The binder in this post covers a broad helical face of its target, a carboxymuconolactone decarboxylase family protein from Georgenia. That face combines a greasy, aromatic middle with charged patches at its edges. The chain shown may be only one domain of the protein.

Target sequence: MAAERQGVSRRLMELVNVRASQLNGCARCLDEHIPRALEAGETIQRIGVLPAWRETRLFDEVERAALEITESVTQDSGHLADDDRRRLREVLGDERFSLVAWIAITINSYNRVSILSGHQPRHRD

The binder is a 66-residue miniprotein that lays two helices, its first and third, across this surface.

Starting binder: MDFEDMKELLKILLELFKGFLEELYGKEKAEEIIKRGREIIDEKDDPFDAQEALDEYFIEVENEKQ

Computed backbone of the complex, before any changes:
């Protein structure tokens, strides 16, 4: 097993889910995905500073690329300047770029449904 | 709106991504992915488990790229 895999990890998936849910203010999705992120190997520290991810070096190049895509999908309808799109594709490769985009779009849809439906956190344990 | 509705939303999103999957993997493979994805969604009662399982399936497909 190589020191680091090239694909998208469960931890990265949950980072995308949590960040989109923070931006959209979806309490139910945060209650679902933060525990899943911790189970996948995230830390309270990284989740706690995630809204300020641009200001810190706790997130590596791949994670930062995924977060850029997540913020674009969530707040800019997927718009990326041409230079940014090329750079992000270089960092991720076409397959990972596409998968991150899918995850971001999917969680945004879940956020909208949960918020409009009035879903509330249910798990305290 | 209940959790069954969220799983149906996920199925709709999956179908909307068919063209994207066709571009990445070809028409025949994309149809297989869609069919398998719908089965995965139906195997989970909890819509967040369905989301997770479908996303993990896509990771597997990516890793098996020819």
């Amino acid at each position: 097993m190589a020191a680091e895999r090239q694909g998208v990890s469960r931890r990265l998936m949950e980072l995308v889910n949590v960040r989109a849910s923070q931006l959209n203010g979806c309490a139910r999705c945060l209650d679902e995905h933060i525990p899943r992120a911790l189970e996948a190997g995230e830390t309270i520290q990284r989740i706690g500073v995630l809204p300020a991810w641009r200001e810190t070096r706790l997130f590596d190049e791949v994670e930062r690329a995924a977060l850029e895509i997540t913020e674009s999908v969530t707040q800019d309808s997927g718009h990326l300047a041409d230079d940014d799109r090329r750079r992000l594709r270089e960092v991720l490769g076409d397959e990972r770029f596409s998968l991150v985009a899918w995850i971001a779009i999917t969680i945004n849809s879940y956020n909208r449904v949960s918020i409009l439906s009035g879903h509330q956190p249910r798990h305290r344990d | 709106m209940d959790f069954e509705d969220m799983k149906e939303l996920l199925k709709i999103l999956l179908e909307l991504f068919k063209g994207f999957l066709e571009e990445l993997y070809g028409k025949e493979k994309a149809e297989e992915i869609i069919k398998r994805g719908r089965e995965i969604i139906d195997e989970k009662d909890d819509p967040f488990d369905a989301q997770e399982a479908l996303d993990e399936y896509f990771i597997e497909v990516e890793n098996e790229k020819q």

On the target, Trp102, Thr106, Tyr110 and Val113 form the greasy strip. Arg10 and Arg36 supply positive charge, while Glu32, Asp94 and Glu95 supply negative charge. Every structure and every outcome below comes from computation; nobody has measured binding here. Each step tests substitutions on the running best, which changes only when a step improves on it.

**Problem:** Step 1 combines Asp49Ser and Glu52Leu, both on the binder's helix 3. Can these positions do without their acids?

**Solution:** The pair is predicted to be damaging, so the starting design remains the running best. Asp49 forms a salt bridge with the target's Arg36, and Glu52 bridges both Arg10 and Arg36, although it sits near the like-charged Glu14. The model gives no reliable placement for Ser49 or Leu52. Losing negative charge beside two arginines is a likely reason.

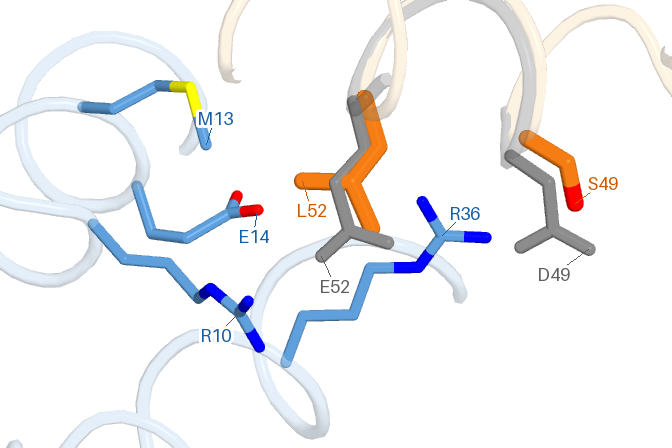
Asp49Ser and Glu52Leu near the target's Arg10, Met13, Glu14 and Arg36, with old side chains gray, new ones orange and target residues blue. Only one of the repeated predictions is pictured each time, with dashes for its possible hydrogen bonds; the description keeps to bonds found in a majority of the models.

**Problem:** Step 2 makes Gln51Lys and Glu56Met, again on helix 3. What happens when one residue gains a charge and the other loses one?

**Solution:** Together they are predicted to be strongly advantageous, and both carry forward. Gln51 hydrogen-bonds to Asn17 and His33 and packs against Tyr110. Lys51 keeps Asn17, swaps His33 for Thr106, and also packs along Thr106 and Ile107. Glu56 gives up a salt bridge with Arg10, but Met56 lies against Arg10 and Met13. Broader packing may explain the gain, though the two shares can't be separated.

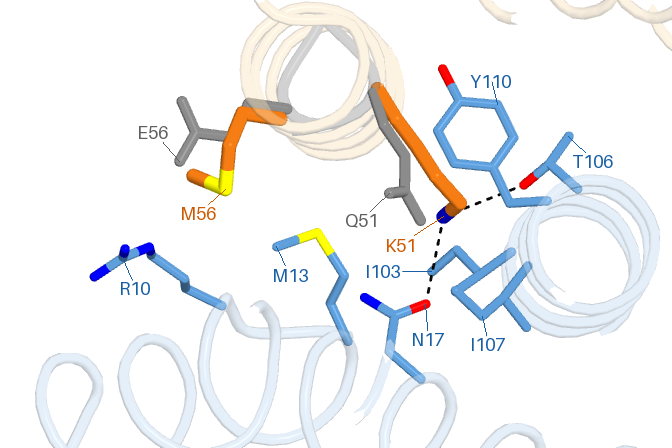
Gln51Lys and Glu56Met beside the target's Arg10, Met13, Asn17, Ile103, Thr106, Ile107 and Tyr110.

**Problem:** Step 3 brings Leu9Met and Leu14Met on helix 1, plus Lys65His near the end of helix 3. Does reshaping these side chains help?

**Solution:** The trio is predicted to be advantageous and becomes the running best. Leu9 touches only Ser109, whereas Met9 also reaches Tyr110 and Val113. Residue 14 stays against Trp102. At 65, a salt bridge with Glu95 gives way to a hydrogen bond and packing on the same residue. The longer Met9 is a plausible contributor, but nothing isolates it.

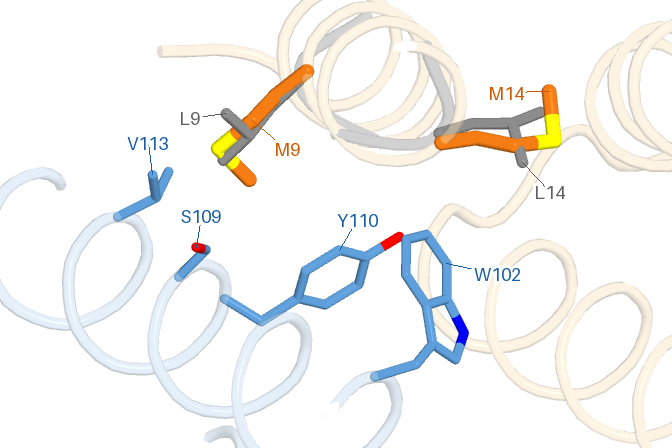
Leu9Met and Leu14Met against the target's Trp102, Ser109, Tyr110 and Val113.

**Problem:** Step 4 tries Leu13Met and Phe17Trp on helix 1 with Phe48Tyr at the start of helix 3. Can these greasy positions take other large side chains?

**Solution:** They are tolerated: the predicted effect is neutral, so the running best stays put. Met13 adds Ile105 and Ser109 to its contacts with Trp102 and Thr106, and Trp17 adds Ala101. Tyr48 keeps its neighbors, gains His33 and hydrogen-bonds to Ser114. Met14, however, loses Trp102. Gains and losses may simply cancel.

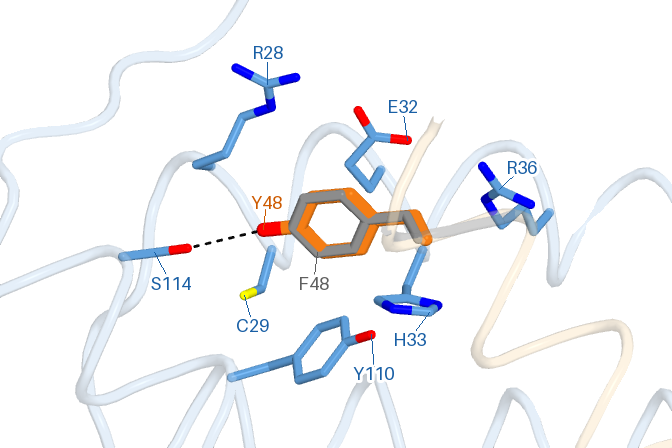
Phe48Tyr among the target's Arg28, Cys29, Glu32, His33, Arg36, Tyr110 and Ser114.

**Problem:** Step 5 pairs Met1Tyr, in the leading loop, with Met6Gln on helix 1. Is either methionine replaceable?

**Solution:** As a pair, these substitutions are predicted to be damaging and are dropped. Met1 packs on Val113 and its backbone hydrogen-bonds to Ser117; Tyr1 holds no steady contact. Gln6 keeps Met6's packing on Tyr110 and Val113 and adds hydrogen bonds to Ser114 and the backbone of Tyr110. Meanwhile, Met9 loses all its contacts. The new polar bonds probably don't repay that lost packing.

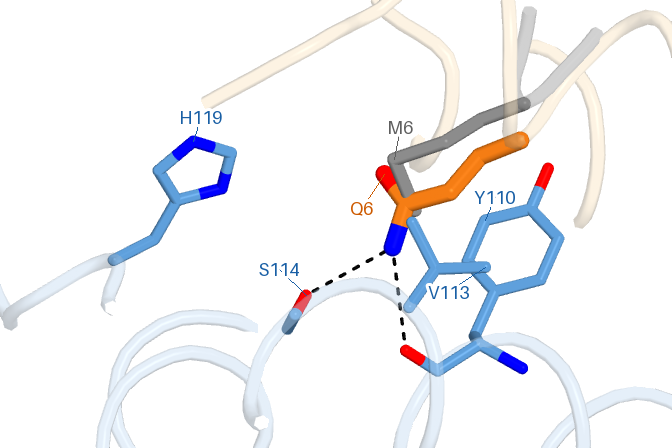
Met6Gln near the target's Tyr110, Val113, Ser114 and His119.

**Problem:** Step 6 puts polar groups at two greasy positions: Leu10Arg on helix 1 and Phe58Gln on helix 3. Will the surface accept them?

**Solution:** The prediction is strongly damaging, and the running best is unchanged. Leu10 packs on Trp102, Thr106 and Tyr110, but Arg10 keeps only Thr106. Phe58 covers Leu99 and Trp102, while Gln58 just grazes Leu99. Leu13 also comes off Trp102, and Lys51 loses its bond to Thr106. Polar side chains are likely a poor match for this greasy ground.

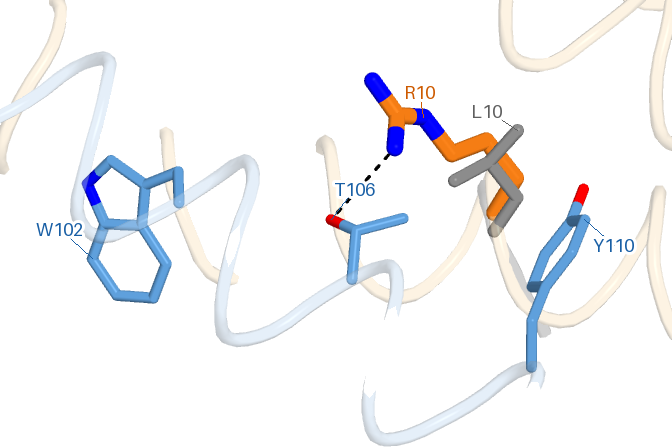
Leu10Arg beside the target's Trp102, Thr106 and Tyr110.

**Problem:** Step 7 joins Met1Ile, Met9Lys and Lys51Glu. How does the interface respond to a new positive charge on helix 1 and a reversed charge on helix 3?

**Solution:** This combination is predicted to be severely damaging, so none of it is kept. Met9 had packed on Ser109, Tyr110 and Val113, and Lys51 had bonded to Asn17 and Thr106. No new side chain has a trustworthy position, so the contacts can't say which loss matters most. Placing a charge at greasy position 9 is one likely cost.

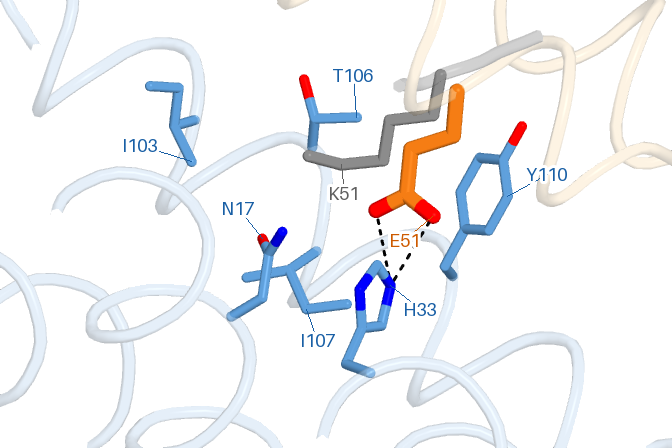
Lys51Glu near the target's Asn17, His33, Ile103, Thr106, Ile107 and Tyr110.

**Problem:** Step 8 trims two aromatics, with Phe20Thr on helix 1 and Phe58Leu on helix 3. Does the binder need those rings?

**Solution:** Losing both is predicted to be advantageous, and the pair joins the running best. Phe20 has no steady contact with the target, and Thr20 only brushes Ser98. Leu58 still packs on Leu99 and Trp102, as Phe58 did, and Tyr25 gains packing on Glu95. Leucine evidently preserves the greasy contact in the model, but the contacts don't fully explain the improvement.

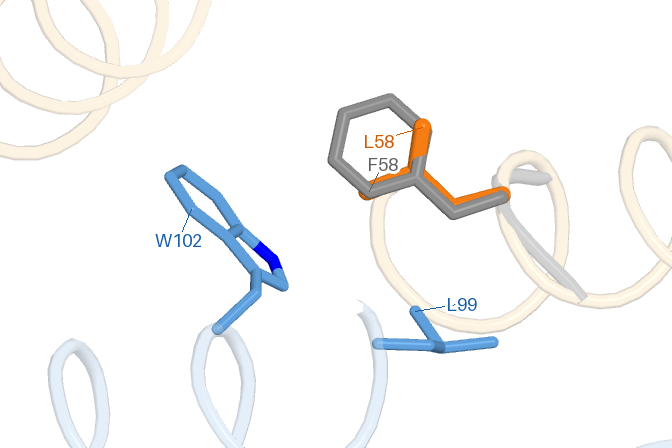
Phe58Leu against the target's Leu99 and Trp102.

**Problem:** Step 9 substitutes Leu13Ile and Phe17Met, neighbors along helix 1. Is any greasy side chain good enough here?

**Solution:** Not in this pairing, which is predicted to be damaging and is set aside. Ile13 keeps Trp102 and Thr106, and Met17 keeps Trp102. The visible changes are nearby: Leu10 exchanges Trp102 for Tyr110, and Met9 loses Tyr110. Losing the aromatic ring at 17, which faces a tryptophan, may contribute.

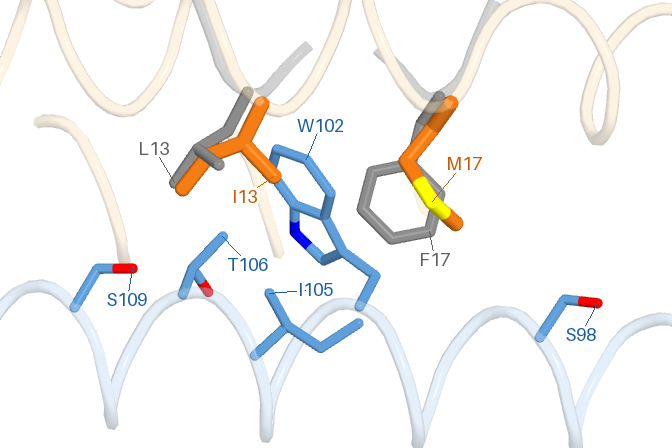
Leu13Ile and Phe17Met near the target's Ser98, Trp102, Ile105, Thr106 and Ser109.

**Problem:** Step 10 tests Met14Phe on helix 1 and Glu62Val on helix 3. What does a ring do at one position, and a lost charge at the other?

**Solution:** The two are predicted to be advantageous together and carry forward. Phe14 still packs on Trp102. Glu62 hydrogen-bonds to the backbone of Val8 but sits near Glu95, another negative charge. Val62 packs on Glu95 and Leu99, and the binder's Asn63 takes over the bond to Val8. Relief from that like-charge clash is a reasonable explanation, though Phe14 may share the credit.

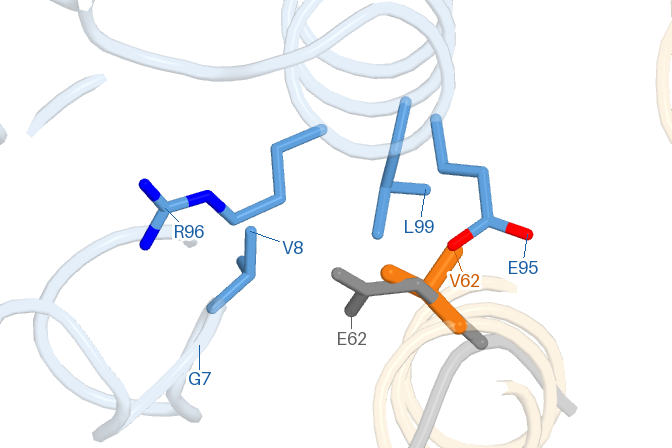
Glu62Val beside the target's Gly7, Val8, Glu95, Arg96 and Leu99.

**Problem:** Step 11 makes Phe48Thr, Lys51Leu and Leu54Phe, all on helix 3. Can the helix absorb three changes of size and polarity?

**Solution:** The set is predicted to be strongly damaging and goes no further. Phe48 packs on Arg28, Cys29, Glu32, His33 and Tyr110; Thr48 manages only Glu32 and Arg36. Leu51 keeps Tyr110 but loses both hydrogen bonds, while Phe54 stays on Trp102. The small Thr48 probably leaves much of its patch uncovered.

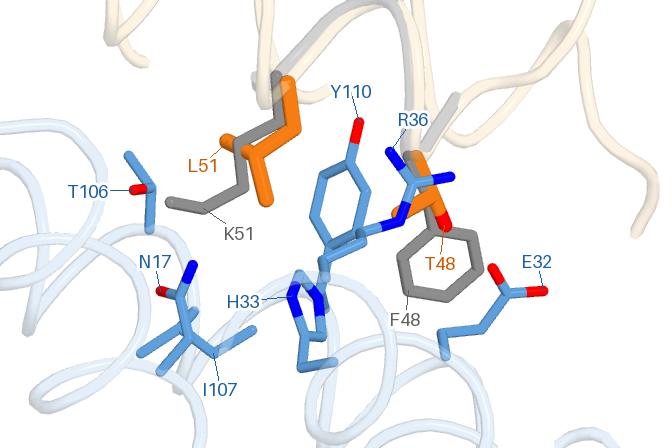
Phe48Thr and Lys51Leu near the target's Asn17, Glu32, His33, Arg36, Thr106, Ile107 and Tyr110.

**Problem:** Step 12 removes three acids through Asp46Gln, Asp49Asn and Asp55Tyr. Can neutral side chains stand in?

**Solution:** Here the predicted effect is heavily damaging, and the running best survives. Gln46 gains a hydrogen bond to Glu32, where Asp46 had faced like charge. Asn49 retains a hydrogen bond to Arg36 but not the salt bridge. Tyr55 packs on Met13, Trp102 and Ile103, without Asp55's hydrogen bond to Trp102. The lost charge pairing at 49 is a likely part of the cost.

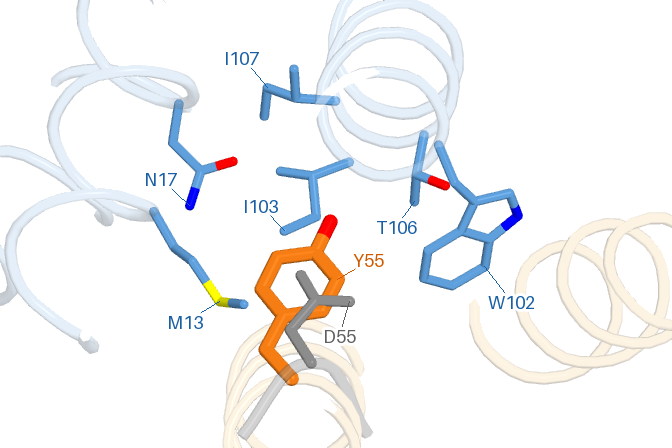
Asp55Tyr among the target's Met13, Asn17, Trp102, Ile103, Thr106 and Ile107.

**Problem:** Step 13 is gentler: Leu24Val on helix 1 and Asp55Asn on helix 3. Do small trims matter?

**Solution:** They are predicted to be damaging, and neither is retained. Val24 keeps Glu95 but loses Asp94, perhaps because it is shorter. Asn55 makes the same contacts as Asp55, packing on Met13 and hydrogen-bonding to Trp102. Elsewhere, Leu10 loses Thr106 and Phe48 loses Arg28. The contacts account for the result only partly.

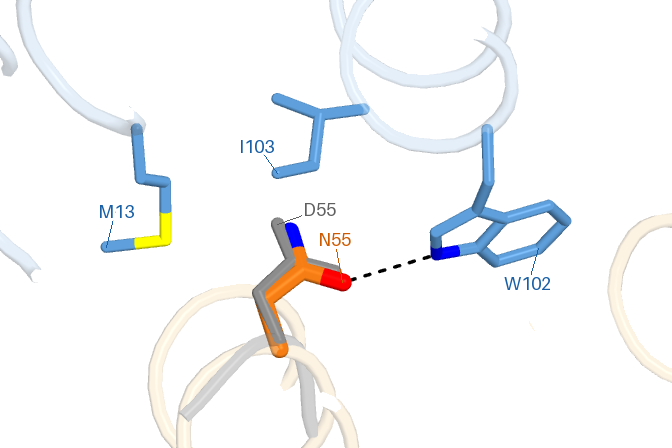
Asp55Asn near the target's Met13, Trp102 and Ile103.

**Problem:** Step 14 places Leu24Asp beside Tyr25Met on helix 1. How does this acidic edge of the target respond?

**Solution:** The duo is predicted to be damaging, leaving the running best in place. Asp24 hydrogen-bonds to Ser98 and still touches Glu95, but loses Asp94. Tyr25 both packs on and hydrogen-bonds to Glu95, whereas Met25 scarcely reaches it. Adding negative charge next to Asp94 and Glu95 is probably unfavorable.

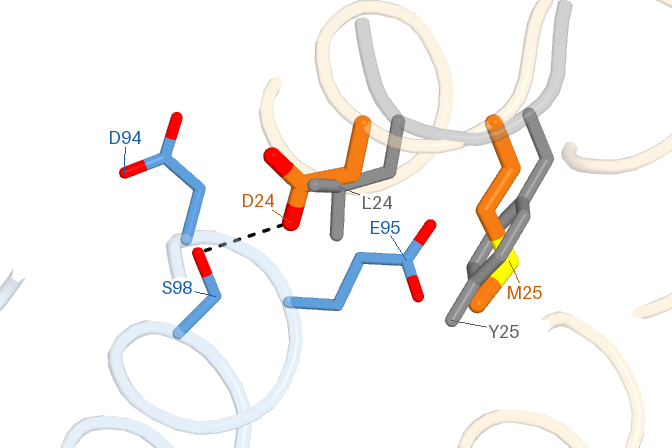
Leu24Asp and Tyr25Met beside the target's Asp94, Glu95 and Ser98.

**Problem:** Step 15 introduces Leu10Ile, Leu13Trp and Tyr25Asn, all on helix 1. Does a larger ring at 13 make up for the other changes?

**Solution:** It does not: the trio is predicted to be strongly damaging and is rejected. Ile10 keeps all three of Leu10's contacts. Trp13 adds Ile105 and a hydrogen bond to Ser109 while staying on Trp102. Asn25 nearly loses Glu95. Trp13's bulk may strain the fit, but the contacts don't explain so large a drop.

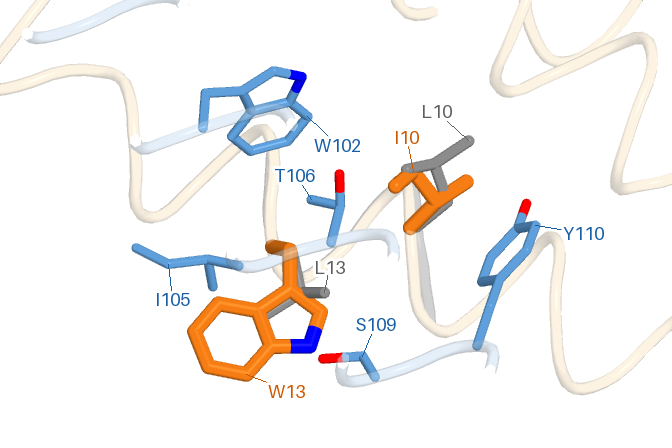
Leu10Ile and Leu13Trp near the target's Trp102, Ile105, Thr106, Ser109 and Tyr110.

**Problem:** Step 16 combines Met6Gly on helix 1 with Val62His on helix 3. What follows from removing one side chain and making another polar?

**Solution:** Predicted to be damaging, the pair is not adopted. Met6 packs on Tyr110 and Val113, but Gly6 has only a faint touch on Tyr110. His62 gains Gly7, Arg96 and a hydrogen bond to Glu95, yet gives up Leu99. Phe3 also loses His119. The missing side chain at 6 is a likely cost.

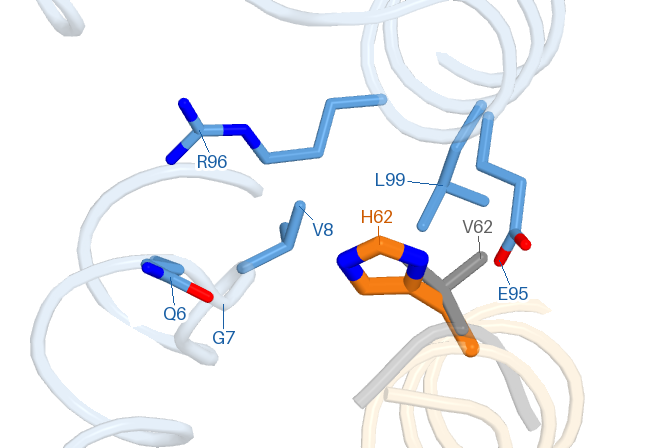
Val62His near the target's Gln6, Gly7, Val8, Glu95, Arg96 and Leu99.

**Problem:** Step 17 sets Met9Trp on helix 1 alongside Ile59Val on helix 3. Is bigger better at 9, and smaller acceptable at 59?

**Solution:** The combination is predicted to be damaging, so the running best holds. Trp9 loses Met9's packing on Ser109, Tyr110 and Val113 and finds no steady replacement. Val59 keeps Val8, Met13 and Leu99. Tryptophan is probably too bulky for the place methionine fills.

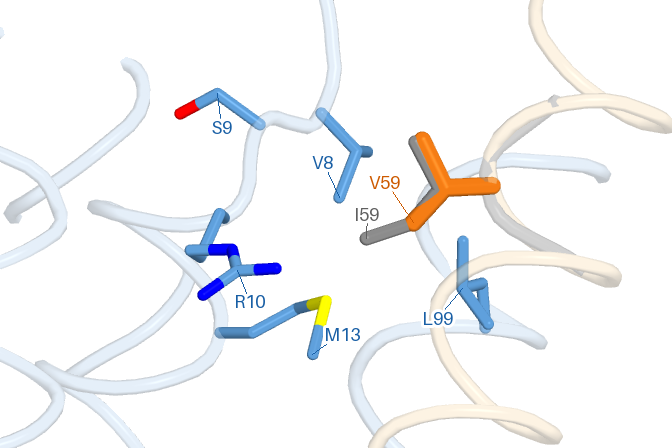
Ile59Val against the target's Val8, Ser9, Arg10, Met13 and Leu99.

**Problem:** Step 18 tests Asp49Gln with Asp55Trp on helix 3. Can extra aromatic packing pay for two lost acids?

**Solution:** The answer is a strongly damaging prediction, and neither substitution is kept. Gln49 hardly meets Arg36, though the binder's Asp46 picks up a salt bridge with it. Trp55 packs on Met13, Leu99, Trp102, Ile103 and Thr106 but lacks Asp55's hydrogen bond to Trp102. More packing evidently isn't enough, perhaps because a charge pairing at 49 is gone.

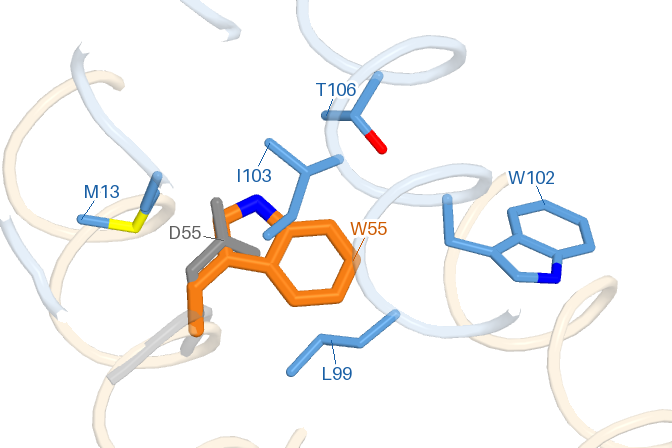
Asp55Trp among the target's Met13, Leu99, Trp102, Ile103 and Thr106.

The overall best is therefore the design from step 10, predicted to be a large improvement on the start.

Final binder: MDFEDMKEMLKILFELFKGTLEELYGKEKAEEIIKRGREIIDEKDDPFDAKEALDMYLIEVVNEHQ

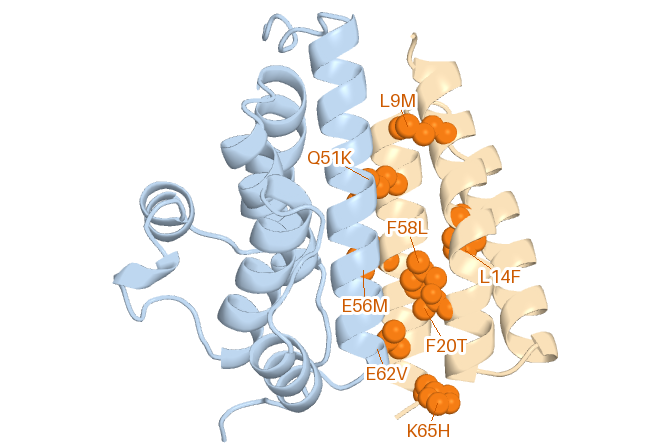
The whole final complex, with the target pale blue, the binder pale orange and the side chains that differ from the start shown as orange spheres.

What does this target want from a binder? Along helix 1, the predictions favor greasy side chains that fit the strip from Trp102 to Val113: methionine at 6 and 9, leucine at 10 and 13, and phenylalanine at 14 and 17. Size matters as well as greasiness, since the sets containing Trp9 or Trp13 fare badly, while Met13 and Trp17 are tolerated together. At the acidic edge, Leu24 and Tyr25 are best left alone.

Helix 3 needs a mix. Asp49 and Glu52 should stay acidic to face Arg10 and Arg36; every set that neutralizes Asp49 loses. Asp55 also looks worth keeping, although its replacements never appear alone. Lysine suits 51, a large aromatic suits 48, and greasy side chains suit 56, 58, 59 and 62. The main things to avoid are polar groups on the greasy strip, added negative charge near Asp94 and Glu95, and bulk that gains contacts at the expense of a charge pairing. Because most substitutions were tested in company, these remain predicted preferences, not proven rules.